Designing a minibinder against elongation factor P from Alphaproteobacteria

Target sequence: MTHKTALLAACGLALFGAQAAHADDARDRIGTLPQGRYECGLPGDATGRAWVVDPAYNFTISSASRYISAEGKGTYLMTGRDVIFTRGPMKNMRMRRHASGLLQQVNAEGELGRLRCHRVGD

Starting binder: REALRRVSREIVREGPLTETQREFLEDLTEYIIENVPGISPEEFRRRLEENLRRLMAAEAAQAA

Nothing here was measured in a lab: every structure is computed, and every effect is a model's prediction.

What does E19Q+D27W do to the starting design? In the binder's second helix, E19 only grazes target R66, while D27 hydrogen-bonds to target T75 and T86 and forms a salt bridge with R87. The predicted loss is large, and the start remains the working design. The model cannot place the variant reliably, but tryptophan is bulky and uncharged, so it plausibly fails to replace aspartate in this polar site.

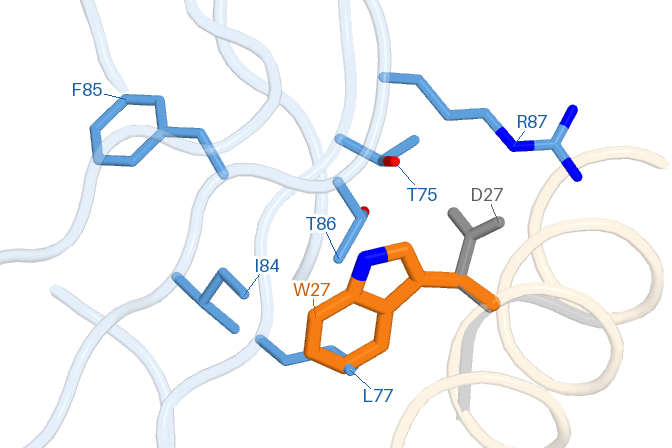
D27W, laid onto the earlier design's pose near target T75, T86 and R87, with the old side chain gray, the new one orange and target residues blue. Each close-up shows one of several predicted models, with close polar atoms joined by dashes; a bond that most other predictions lack is treated as absent in the text.

How does V36R+L55F fare? Binder V36 lies in a loop with no lasting target contact, and L55, in the third helix, rests against target A64. Predicted binding is improved, and both edits enter the working design. R36 forms a salt bridge with target D28, despite the nearby positive charge of R27, and F55 covers target S65 as well as A64. Either the charge pair or the broader packing could be responsible.

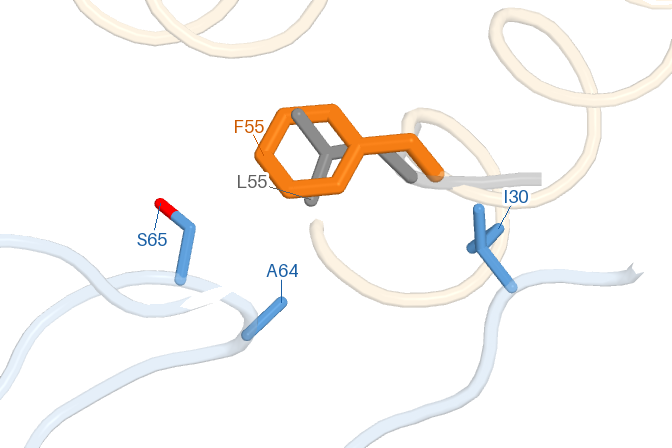
L55F beside target I30, A64 and S65.

What follows from T20D+Q62M? Binder T20, in the second helix, hydrogen-bonds to target R66; Q62, in the third, lies against target Q35 and S63 and hydrogen-bonds to the A64 backbone. Predicted binding is essentially unchanged, so neither edit is kept. D20 makes a salt bridge with R66, while M62 trades the hydrogen bond for packing on target T32, Q35, S63 and A64. These exchanges may roughly balance.

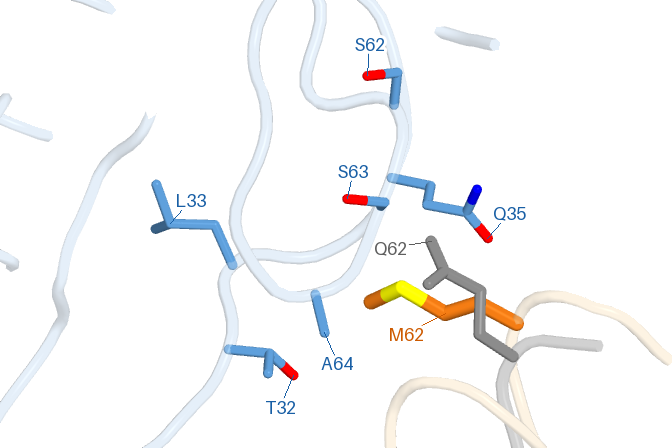
Q62M among target T32, Q35, S63 and A64.

Where does E23L+E26D+Q62K lead? Both glutamates, in the binder's second helix, form salt bridges with target R87, and Q62 has its bond to the target A64 backbone. The predicted effect is negative, and the edits are dropped. L23 still touches R87 but has no charge, the shorter D26 hardly reaches it, and K62 lacks the backbone bond. Losing two salt bridges to one arginine is a likely cost.

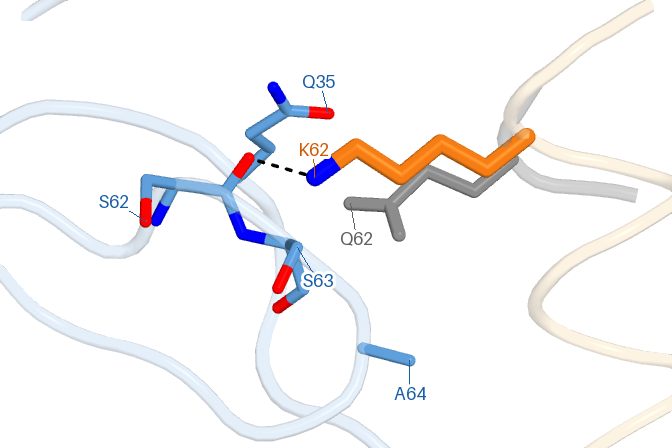
Q62K near target Q35, S63 and A64.

What about N51Q+F55Y? In the binder's third helix, N51 hydrogen-bonds to the backbone of target D28 and I30, and F55 covers target A64 and S65. This design is less likely to bind, by the model, and is set aside. Q51 keeps only the I30 bond, while Y55 hydrogen-bonds to S65 but leaves A64. An extra methylene or hydroxyl may be enough to disturb a close fit.

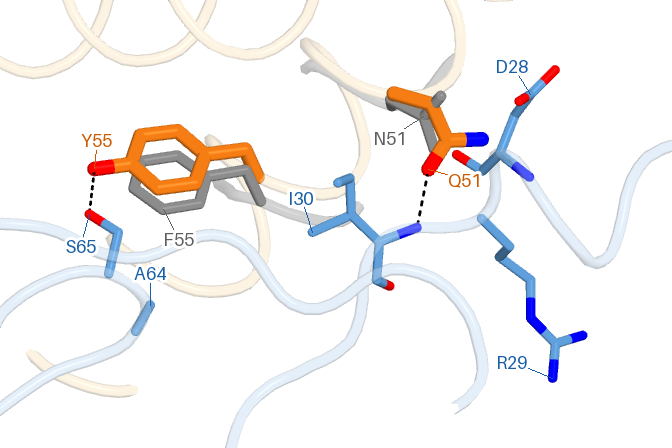
N51Q+F55Y with target D28, R29, I30, A64 and S65.

How does the model treat R36I+R54D+Q62M? Binder R36 pairs with target D28, third-helix R54 lies against target I30 and the like-charged R29, and Q62 meets target Q35, S63 and A64. Predicted binding is reduced, and the working design stands. No dependable pose emerges. Aspartate might be expected to suit R29, but isoleucine cannot keep the D28 salt bridge, which may matter more.

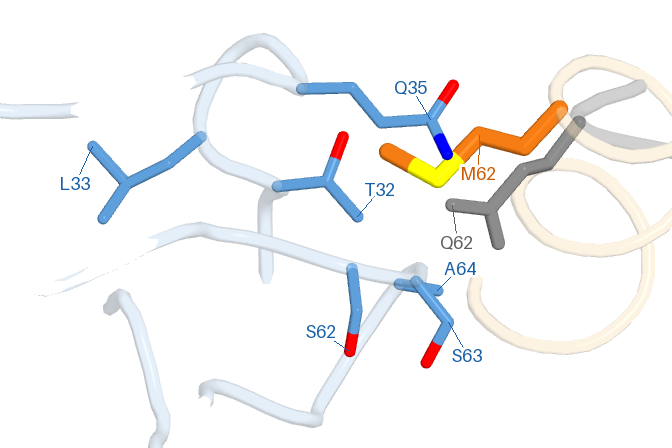
Q62M near target T32, Q35, S63 and A64.

What is the effect of E23D+D27S+R54S? Binder E23 and D27 both pair with target R87, D27 also hydrogen-bonds to target T86, and R54 touches target R29 and I30. The result is a large predicted loss, and nothing carries forward. The binder's placement is too uncertain to read contacts from, but shortening one acid and removing another probably weakens the hold on R87.

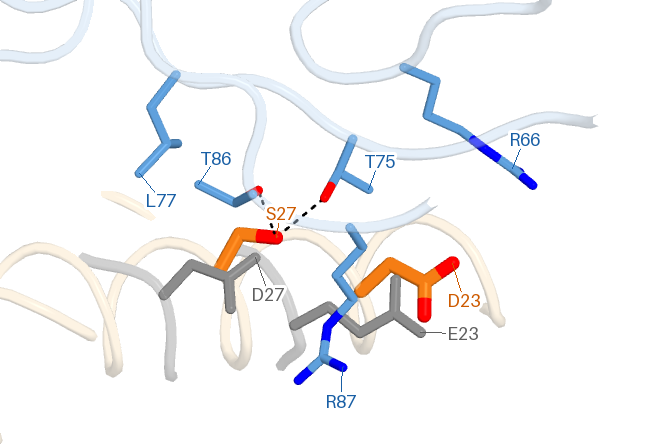
D27S+E23D near target R66, T86 and R87.

What happens with L28K+R36S? Binder L28, in the second helix, sits against the hydrophobic target residues I30 and L77, and R36 has its salt bridge to target D28. Predicted binding is reduced, so both edits are discarded. S36 makes no lasting contact. K28 takes over the pairing with D28 and hydrogen-bonds to target T79, but leaves I30, and binder Y31 loses its own bond to T79. The new polar contacts apparently do not repay what is given up.

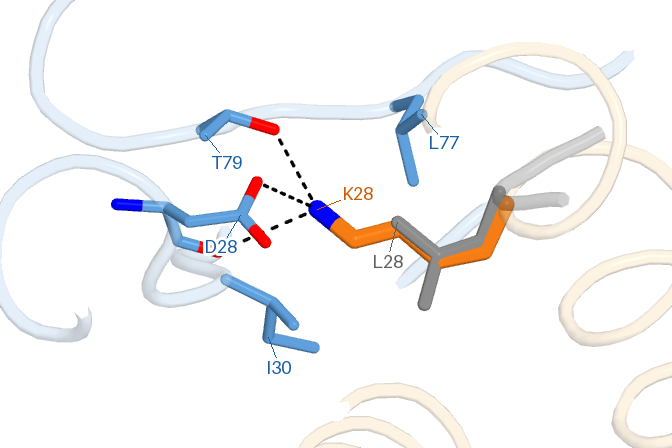
L28K among target D28, I30, L77 and T79.

How does R1N+T20D compare? R1, at the binder's N-terminus, has no regular contact with the target, and T20 hydrogen-bonds to target R66. There is a predicted gain, and the working design takes both edits. N1 also stays clear of the target, D20 forms a salt bridge with R66, and binder R36 now packs against target R27. An acid suits R66, but T20D brought no gain alongside Q62M, so it cannot take sole credit.

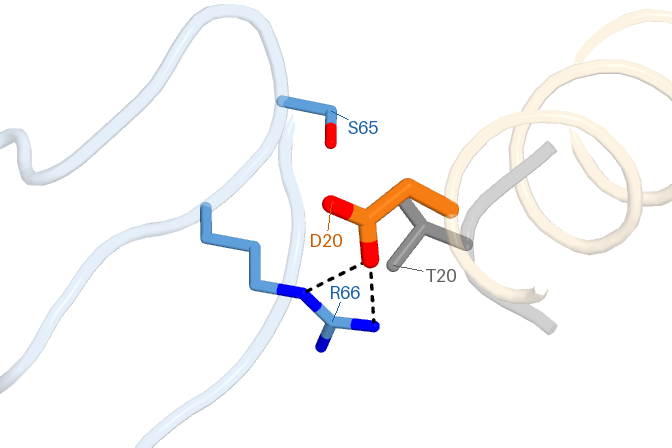
T20D beside target S65 and R66.

What does R36A+F55L do? Binder R36 lies against target R27 and D28, pairing with the latter, and F55 spans target A64 and S65. The predicted effect is negative, and the design is not kept. A36 merely brushes target A21, and L55 reaches only A64. This largely undoes the earlier gain at these positions, supporting the value of the arginine, the ring or both.

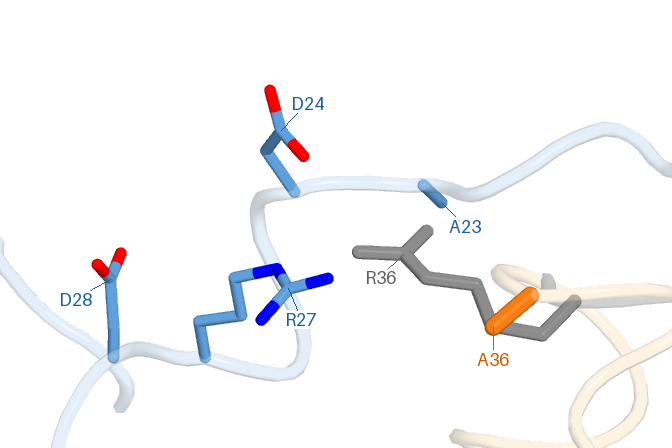
R36A near target D24, R27 and D28.

Where does D27E+N51F leave things? Binder D27 engages target T86 and R87, and N51 bonds to the backbone of target D28 and I30. Predicted binding is sharply reduced, and the working design stays. With no reliable pose, the reason is conjecture: glutamate keeps the charge but may be too long, and phenylalanine's side chain cannot make asparagine's hydrogen bonds.

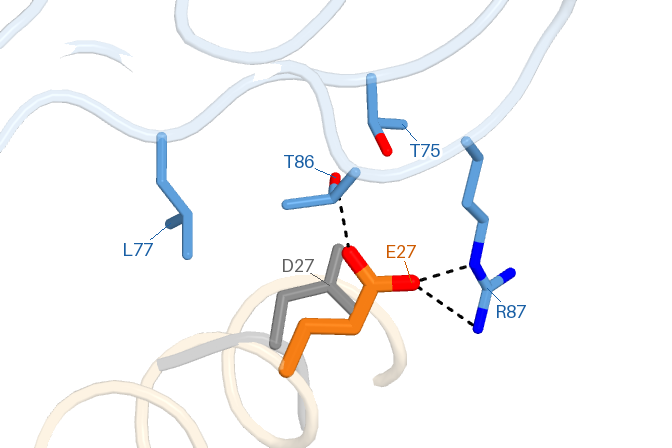
D27E near target T75, T86 and R87.

What comes of E26D+R54L? Binder E26 pairs with target R87, and R54 lies against target R29 and I30. Predicted binding is about the same, and the edits are left out. D26 scarcely reaches R87, while L54 keeps the packing without the charge repulsion. Either both edits matter little or they offset each other, which suggests E26D alone does not explain the loss with E23L+E26D+Q62K.

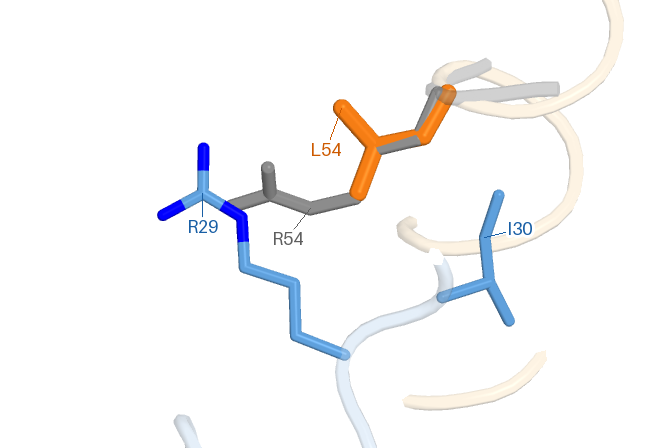
R54L against target R29 and I30.

How does R5Y+F24M+Q62M turn out? Binder R5, in the first helix, has no lasting target contact; F24, in the second, touches target I30 and L77; and Q62 bonds to the backbone of target S62 and A64. The predicted gain is large, and all three edits join the working design. Y5 stays off the target, M24 touches only I30, M62 packs against target Q35, S63 and A64, and binder Y31 gains contact with target I84. Flexible methionine may let the helices settle better, but the contacts do not explain a gain this size, and earlier designs with Q62M showed none.

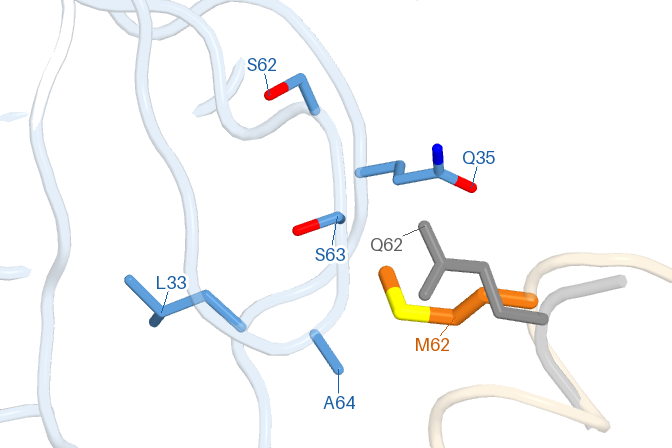
Q62M alongside target Q35, S62, S63 and A64.

What does the model make of E19Y+N51K? Binder E19 is at the fringe of target R66, and N51 holds the backbone of target D28 and I30. This design is much less likely to bind, by the model, and is dropped. It has no trustworthy pose. Lysine probably cannot reproduce the short amide's bonds and would bring positive charge near target R27 and R29, though E19Y may contribute.

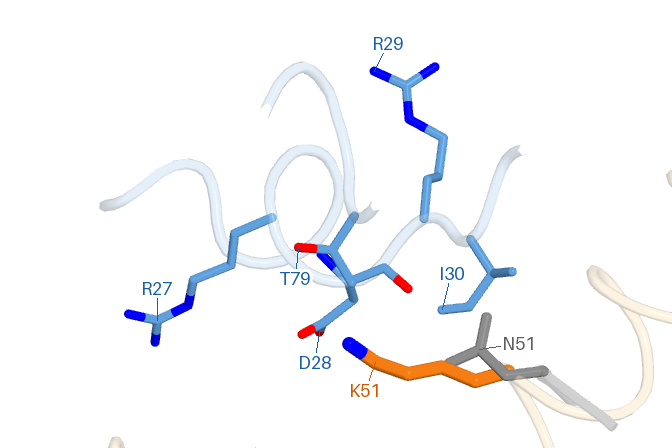
N51K near target R27, D28, R29 and I30.

What results from G15L+P16D? Both residues lie in the loop before the binder's second helix, and neither keeps contact with the target. Predicted binding is improved, and both edits are carried forward. The new residues also stay off the target, and binder R47 loses a bond to the target D24 backbone. The contacts offer no explanation; a change in loop shape is one possibility.

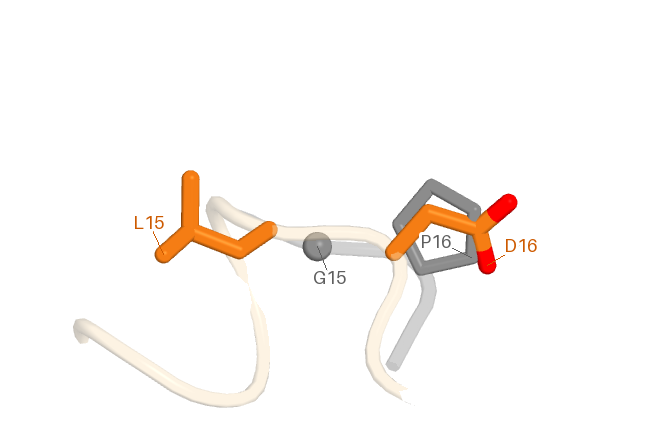
G15L+P16D, with no target residue close enough to be drawn.

How does M24I+E43Q fare? Binder M24 touches target I30, and E43, in the third helix, sits near the like-charged target D25. Predicted binding is effectively unchanged, so the working design is retained. I24 reaches target L77 as well as I30, and Q43 removes the repulsion. However, binder E50 now approaches D25, L28 leaves I30, and R36 loses contacts with target D24, so the changes may cancel.

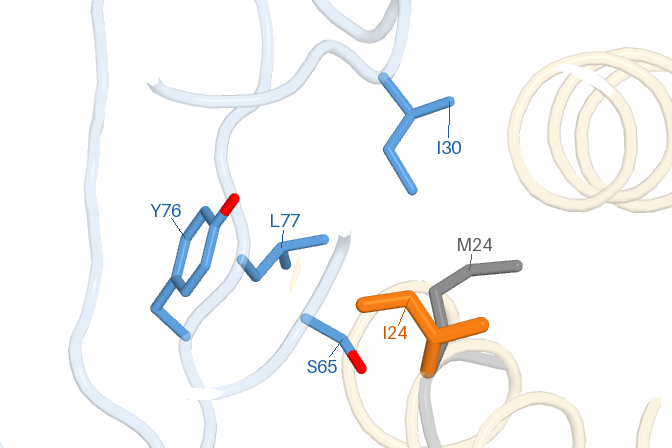
M24I near target I30 and L77.

The best design overall carries R1N+R5Y+G15L+P16D+T20D+F24M+V36R+L55F+Q62M. Its modelled interface is confident, and its predicted binding is greatly improved over the start.

Final binder: NEALYRVSREIVRELDLTEDQREMLEDLTEYIIENRPGISPEEFRRRLEENLRRFMAAEAAMAA

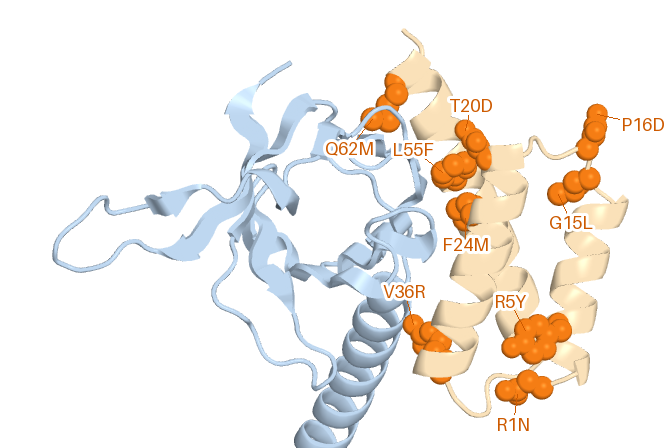
The final complex, with the target pale blue, the binder pale orange and side chains that differ from the start as orange spheres.

For this target, the predictions favor acids at binder positions 20, 23, 26 and 27, facing target R66 and R87, with 26 apparently the more forgiving of the R87 partners. They favor arginine at binder 36, which joins the unedited R46 and R47 against target D24, D25 and D28. Between these charged patches, they favor hydrophobic side chains at binder 24, 28 and 55 around target I30, with phenylalanine at 55 also covering A64 and S65. Binder N51 holds the target backbone, Y31 lies across target L77, T79 and I84, and methionine at binder 62 fits beside target Q35 and S63.

The predictions argue against replacing binder D27, N51 or R36, since every design that does so fares worse, and more tentatively against lysine at 28 or leucine or tyrosine at 55. Because every edit came with others, these are patterns rather than isolated effects.